# Substitutions in a minibinder against an ASCH domain-containing protein

The target was an ASCH domain-containing protein from Eubacteriales.

Target sequence: MRTMLLSFKPKWYNLIKDGSKIFEYRRTFPDEEIMAYMYVSSPMKQIVGKIRLGRKIDINTWKEKYKDDGEVSERIDEYLEKHTYAMPILSFQMTKEINLETLRKFDSKFVCPQMYYYLENYPKLFEFIETNASEIGKLKVNSFDKISKEDICRQEY

Starting binder: GLEDHSPAELERAMAALQRAQERYVQNPEEREKPPVAEFMRQLEQAEDENDKLRVFGAFAREHPEYLSFLKDPADLALVMSLQ

Backbone model:
């Protein structure tokens, strides 16, 4: 399992942290289970935790599954305008924050990911993050044994 | 607009964007050029992946000289078509 430094907007981080958001949505994503250090973009500009993402699901498969539910189908169509894939958020672990200033003191040429980096390709950065991102609190694990239709392409949290 | 592209084309364009980002991260001299620096700032400010693709398309049309590392000419043509 490869490890990413993966970018998130602050809104999505807050929803993942409180457990209300259980799917991550992207136009493209590797077809593999991923461990990711979560980089939360401006204004936060920091690494805040670790997220485990399950194998991507083509949202179009949900369109067929929910074709007879008008509200869910409408949400799916809206999501498909911007995304093709959903990744189940299997777990979330808060860690000690590593802000952009600290990252740039470690490497003055550090640039935040626009989407993601595979940290295996940046072994010094990977070691630095793992050494400094001490785990805080409990691991939050989400269940996907029964997925509520309210969780499909959710618009309101 | 992006609605005129197939999902496969948009996925290919996102892959090219990922390669461009990695190229500039690994090559600070290129990244420090004003058009590339502005491109990277605009990517950070983009609302979603579709907006990132539009930023990429605009960059490719205005500054194709900074995308010469795209070996397949079809990739540059695809990216230049993003609106």
């Amino acid at each position: 399992m490869r490890t990413m430094l993966l970018s998130f907007k602050p809104k999505w981080y807050n929803l993942i942290k409180d457990g209300s958001k259980i799917f991550e949505y992207r136009r493209t994503f590797p077809d593999e289970e991923i461990m990711a250090y979560m980089y939360v973009s401006s204004p936060m500009k920091q690494i805040v935790g670790k997220i485990r993402l399950g194998r991507k699901i083509d949202i179009n498969t949900w369109k067929e599954k929910y074709k007879d539910d008008g509200e869910v189908s409408e949400r799916i169509d809206e999501y498909l305008e911007k995304h093709t894939y959903a990744m189940p958020i299997l777990s979330f672990q808060m860690t000690k924050e590593i802000n952009l200033e600290t990252l740039r003191k470690f490497d003055s040429k550090f640039v935040c990911p626009q989407m993601y980096y595979y940290l295996e390709n940046y072994p010094k950065l990977f070691e630095f993050i793992e050494t400094n991102a001490s785990e805080i609190g409990k691991l939050k694990v989400n269940s996907f044994d029964k997925i509520s239709k309210e969780d499909i392409c959710r618009q309101e949290y | 607009g992006l609605e005129d592209h197939s999902p496969a084309e948009l996925e290919r364009a996102m892959a090219a964007l990922q390669r461009a980002q990695e190229r500039y991260v690994q090559n600070p001299e290129e990244r420090e050029k004003p058009p590339v620096a502005e491109f990277m700032r605009q990517l950070e400010q983009a609302e979603d992946e579709n907006d990132k693709l539009r930023v990429f398309g605009a960059f490719a049309r205005e500054h194709p000289e900074y995308l010469s590392f795209l070996k397949d000419p079809a990739d540059l043509a695809l990216v230049m078509s993003l609106q």

All structures and outcomes here are model predictions, and none was checked by experiment.

## Round 1: E44Y

E44, in binder helix 3, hydrogen-bonded through its backbone to target Q114. Tyrosine left computed binding about level, and the starting sequence remained the working design. Y44 kept that bond, added one to the backbone of target S42 and lay against S42 and C112. Hydrogen bonds lost at binder Q21 and A46 may have offset these gains.

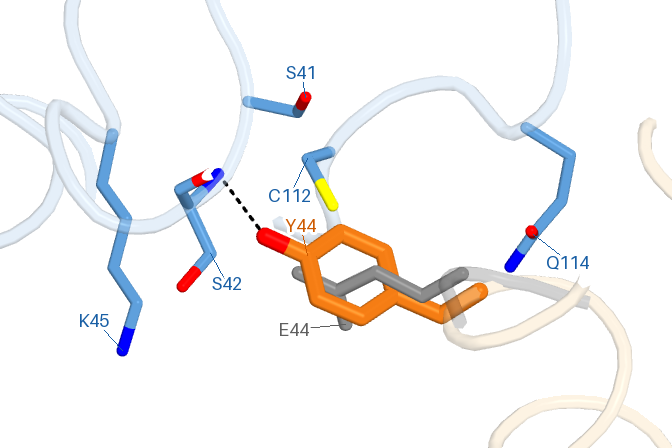
E44Y near target S42, C112 and Q114, with the old side chain gray, the new one orange and target residues blue. In every panel, a dashed line is a polar contact in that particular model; the text counts only contacts that most of the models share.

## Round 2: M40I and E44M

Both substitutions fell in binder helix 3, where M40 grazed target V111 and Q114 and E44 made its backbone bond to Q114. The pair was predicted to weaken binding and was dropped. I40 grazed the same residues, while M44 only brushed target C112 and Q114. The missing bond may have mattered, but neither substitution was tested alone.

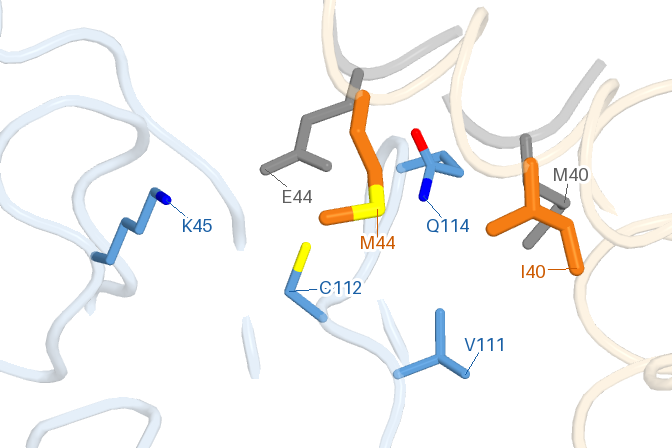
M40I and E44M beside target V111, C112 and Q114.

## Round 3: R23H and K52M

Binder R23, in helix 1, had no lasting contact with the target; K52, in helix 4, hydrogen-bonded to the backbone of target Q114. Computed binding went up, and this variant became the working design. H23 also stayed clear, and M52 lightly touched target Q114 and M115. A nonpolar side chain may suit that methionine better, though the credit could not be divided between the substitutions.

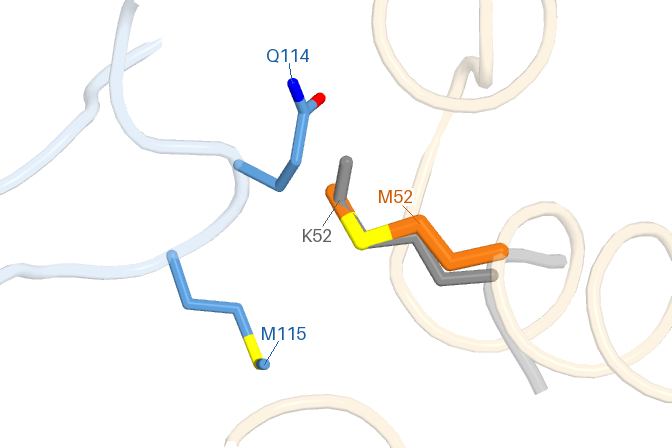
K52M beside target Q114 and M115.

## Round 4: L43V and E49P

L43, in binder helix 3, rested against target Q114. E49, in helix 4, lay along target R26 and R27 and hydrogen-bonded to the R27 backbone. Together the substitutions made little difference in silico and were not kept. V43 still reached Q114, while P49 traded the arginines for target H83. Added contacts from binder D48 and N50 to target E81 and K82 may have compensated.

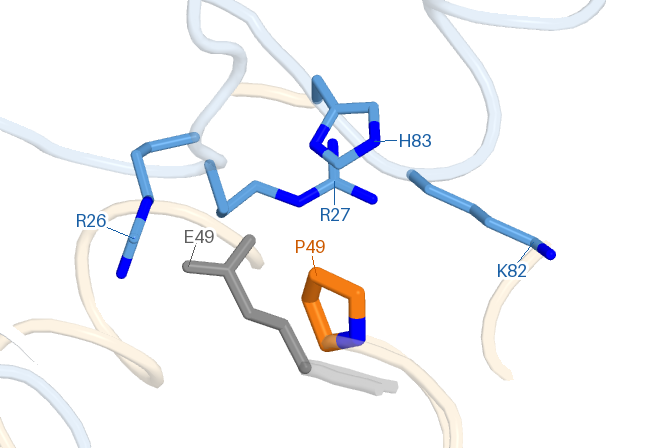
E49P among target R26, R27, K82 and H83.

## Round 5: A46L

A46, in the binder loop between helices 3 and 4, made a backbone hydrogen bond to target K9. Leucine was predicted to impair binding severely and was rejected. L46 found no lasting partner, and binder E49 no longer lay along target R26 and R27. The larger side chain may have reshaped the loop leading into helix 4.

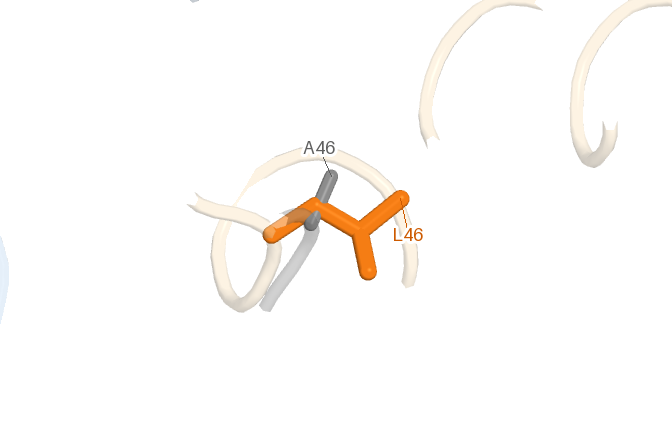
A46L, with no target residue near enough to draw.

## Round 6: E49K

Here binder E49, with its contacts to target R26 and R27, was changed alone. By the model, the variant was far less likely to bind, and glutamate stayed. K49 could not be placed reliably. Since the proline variant had been tolerated, repulsion between lysine and the arginines seemed a likelier cause than loss of the acid alone.

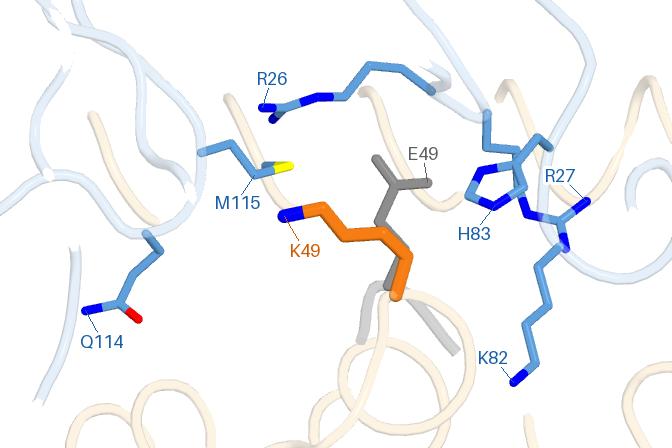
E49K with target R26, R27, K82 and H83.

## Round 7: L17V

L17, in binder helix 1, sat against target M115. Computed binding hardly moved with valine, so the working design was unchanged. V17 still met M115, suggesting that a shorter hydrophobic side chain sufficed.

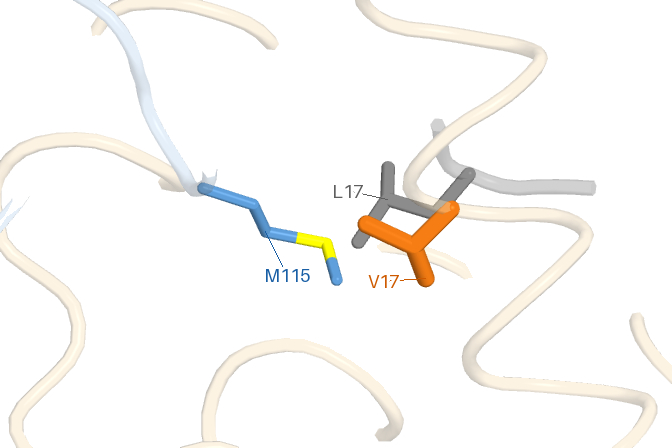
L17V next to target M115.

## Round 8: N50K

N50, in binder helix 4, hydrogen-bonded to target R27. The lysine variant underperformed in silico and was set aside. K50 held no target contact, and binder D48 lost its salt bridge to target K82, although binder E49 gained one to R27. Lysine cannot accept a hydrogen bond from arginine as asparagine can, and its charge probably suited this basic patch poorly.

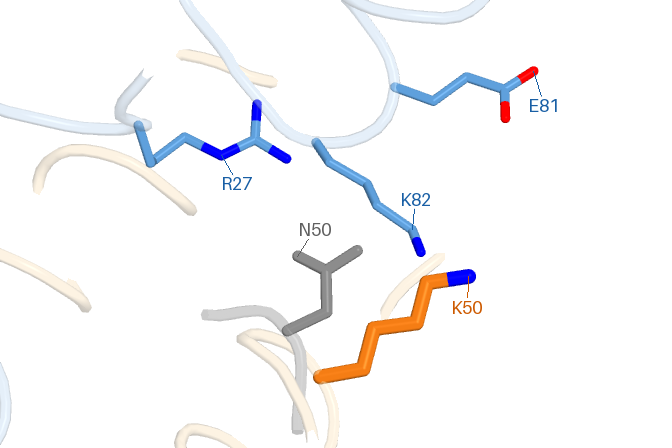
N50K near target R27, E81 and K82.

## Round 9: Q21K

Q21, in binder helix 1, hydrogen-bonded to the backbones of target Q114 and Y116 and lay against Q114 and Y117. Computed binding fell sharply, and lysine was not adopted. K21 kept the Y116 bond and still touched Q114, but lost the Q114 bond and the Y117 contact. Placing a charge against this uncharged, partly hydrophobic stretch was probably costly.

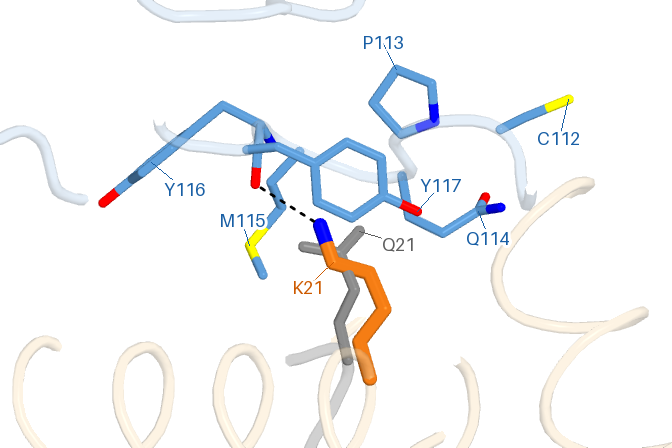
Q21K against target residues C112 through Y117.

## Round 10: L53Y

L53, in binder helix 4, only skimmed target R27. Tyrosine was predicted to weaken binding and was discarded. Y53 hydrogen-bonded to target T28, and binder E11 and E49 found new partners. However, binder E11, M14 and L17 lost packing against target Y85, R27 and M115, respectively, suggesting that the ring displaced helix 1.

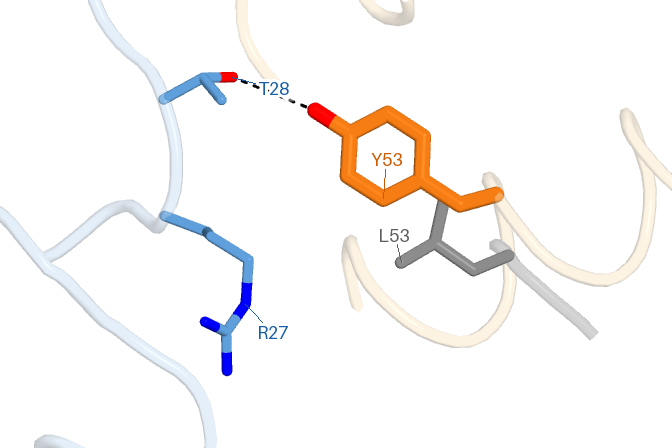
L53Y beside target R27 and T28.

## Round 11: R31F

R31, in binder helix 2, hydrogen-bonded to the backbone of target K109 and leaned on V111. Phenylalanine performed about equally in silico and was not carried forward. F31 kept only the V111 contact. New packing by binder V25, Q26 and M40 may have balanced the lost bond.

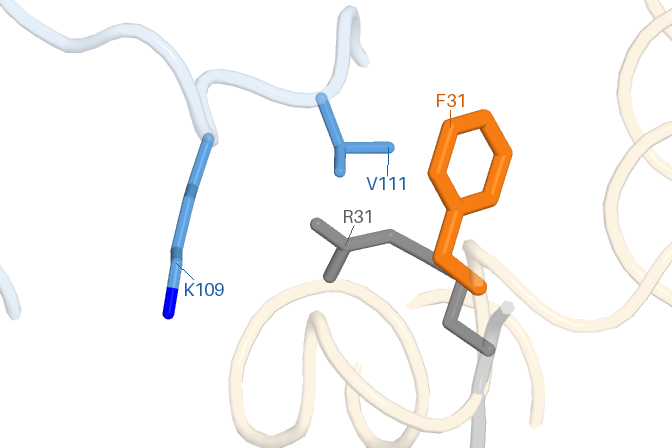
R31F near target K109 and V111.

## Round 12: E62Q and M80K

Neither binder E62, in helix 4, nor M80, in helix 5, engaged the target. Predicted binding was essentially unchanged, and the working design stood. Q62 and K80 also stayed off the interface, which probably explained the lack of effect.

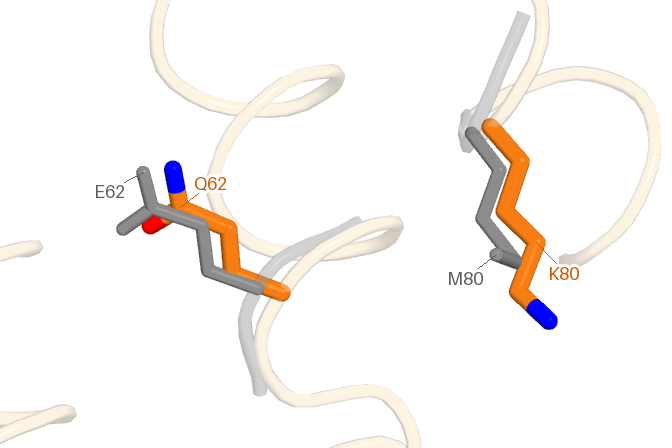
E62Q and M80K, with no target residue within drawing range.

## Round 13: L17I

Binder L17, the partner of target M115, was next replaced by its isomer. The model rated the two about alike, and leucine remained. I17 preserved the contact, as valine had, so the exact shape of this aliphatic side chain seemed to matter little.

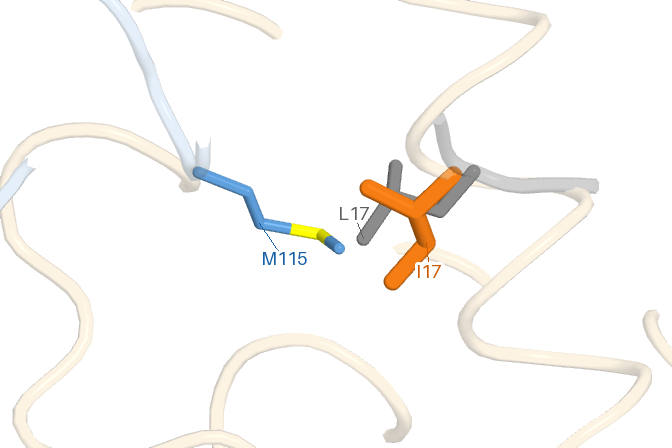
L17I alongside target M115.

## Round 14: Q26A

Q26, late in binder helix 1, made only glancing contact with target Y122. Alanine was predicted to improve binding and entered the working design. A26 touched Y122 just as lightly, while binder M40 settled against target Q114 and binder Q21 left target Y117. These contacts did not clearly explain the gain; alanine's preference for helices may have helped.

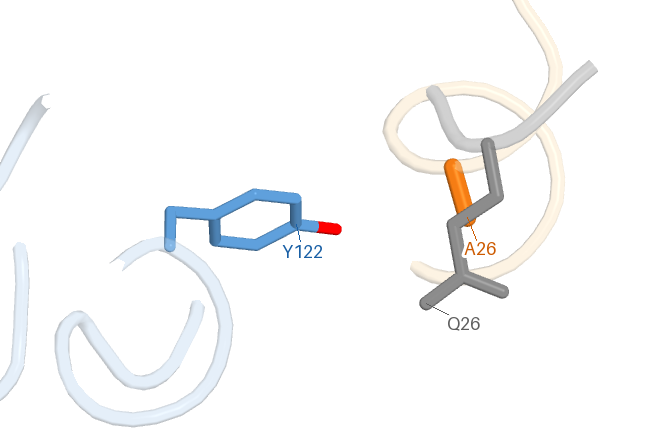
Q26A near target Y122.

## Round 15: E32A

E32, in binder helix 2, formed a salt bridge with target K109. Computed binding went down with alanine, so glutamate was retained. A32 no longer reached the target, and binder M40 slipped off target Q114. Losing the charge pair was the simplest explanation.

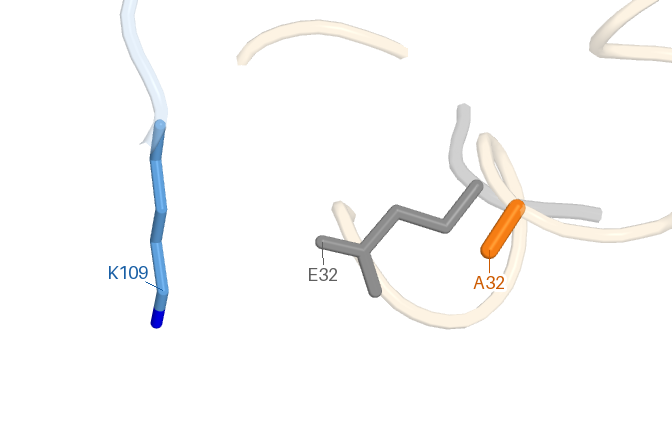
E32A near target K109.

## Round 16: Q21L

By now binder Q21 lay against target Q114 and hydrogen-bonded to the Y116 backbone. The leucine variant outperformed the working design in silico and replaced it. L21 gave up the bond but nestled against target Q114 and M115, and the backbone of binder A26 gained a hydrogen bond to target Y122. Set beside the lysine result, this suggested that the site valued nonpolar packing over hydrogen bonding.

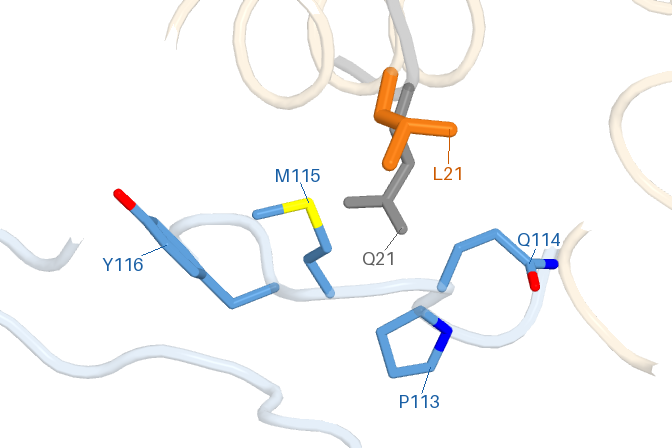
Q21L against target P113, Q114, M115 and Y116.

## Round 17: Q18E

Q18, in binder helix 1, touched target M115 and Y116 and hydrogen-bonded to the Y116 backbone. Glutamate had no clear effect on computed binding and was not kept. E18, similar in shape, preserved the packing and bonded to target T28 instead, apparently an even exchange.

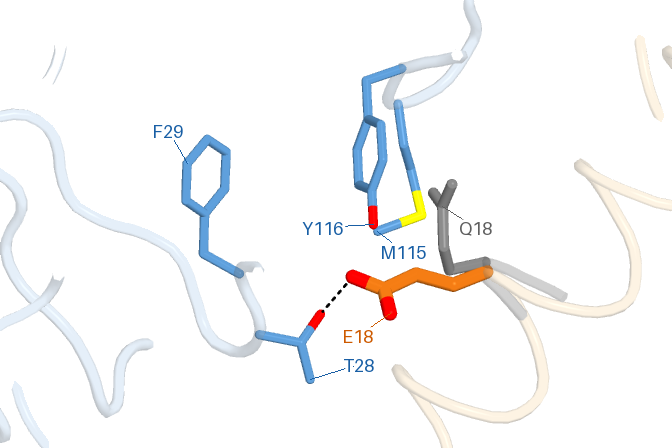
Q18E among target T28, F29, M115 and Y116.

## Round 18: L43F

Binder L43, which rested against target Q114, was exchanged for an aromatic residue. Phenylalanine was predicted to weaken binding greatly and was rejected. F43 reached both Q114 and M115, but binder V25 left target Y117, and the backbones of binder A26 and E44 lost their bonds to target Y122 and Q114. Since the smaller valine had been tolerated alongside E49P, the ring was probably too bulky.

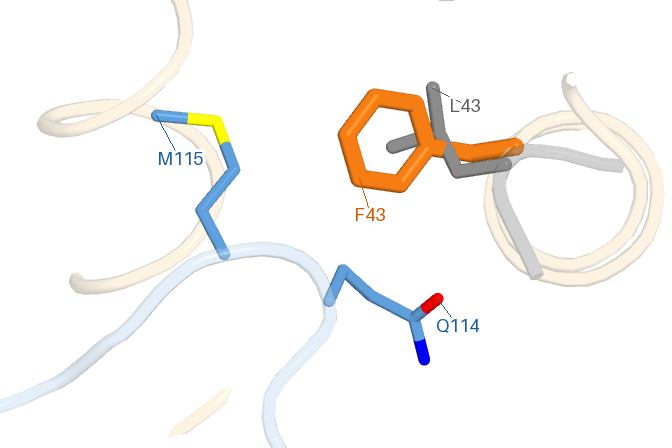
L43F beside target Q114 and M115.

## The final design: Q21L, R23H, Q26A and K52M

The best design carried the substitutions from rounds 3, 14 and 16. It far outperformed the starting binder in silico, and its interface was modelled with confidence.

Final binder: GLEDHSPAELERAMAALQRALEHYVANPEEREKPPVAEFMRQLEQAEDENDMLRVFGAFAREHPEYLSFLKDPADLALVMSLQ

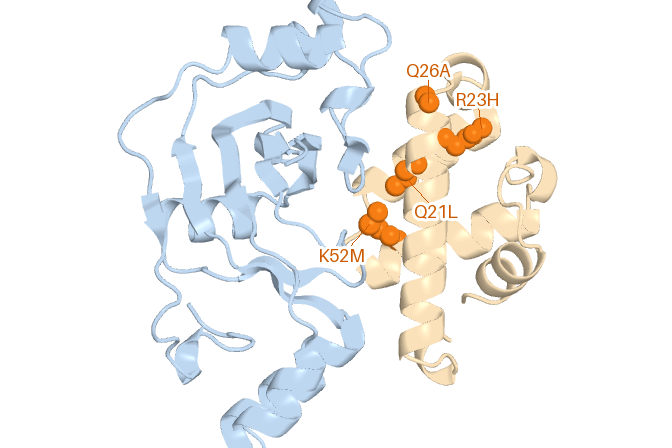
The final complex, with the target pale blue, the binder pale orange and the substituted side chains as orange spheres.

## What this target wants from a binder

The predictions favored nonpolar side chains of moderate size around target Q114 and M115. Binder position 21 did best with leucine, position 17 accepted leucine, valine or isoleucine, and position 43 suited leucine. Methionine at 52 belonged to this cluster, though it was only tested together with R23H. Binder Q18 also met target M115 and Y116, and glutamate served about equally there. Binder L10, E11, M14 and V25 extended the helix 1 interface across target R27, T28, Y85, V111 and Y117, but were never varied.

Near the target's basic residues, the model favored acidic or neutral polar partners: binder E32 for K109, E49 for R26 and R27, and N50 for R27. Binder D48, also never varied, paired with target K82. Alanine was preferred at binder positions 26 and 46, whose backbones bonded to target Y122 and K9.

The predictions argued against lysine at binder positions 21, 49 and 50, removal of the acid at 32, and added bulk at 43, 46 and 53. The aromatic rings at 43 and 53 each made a new contact while established ones were lost elsewhere, so a substitution was best judged across the whole interface.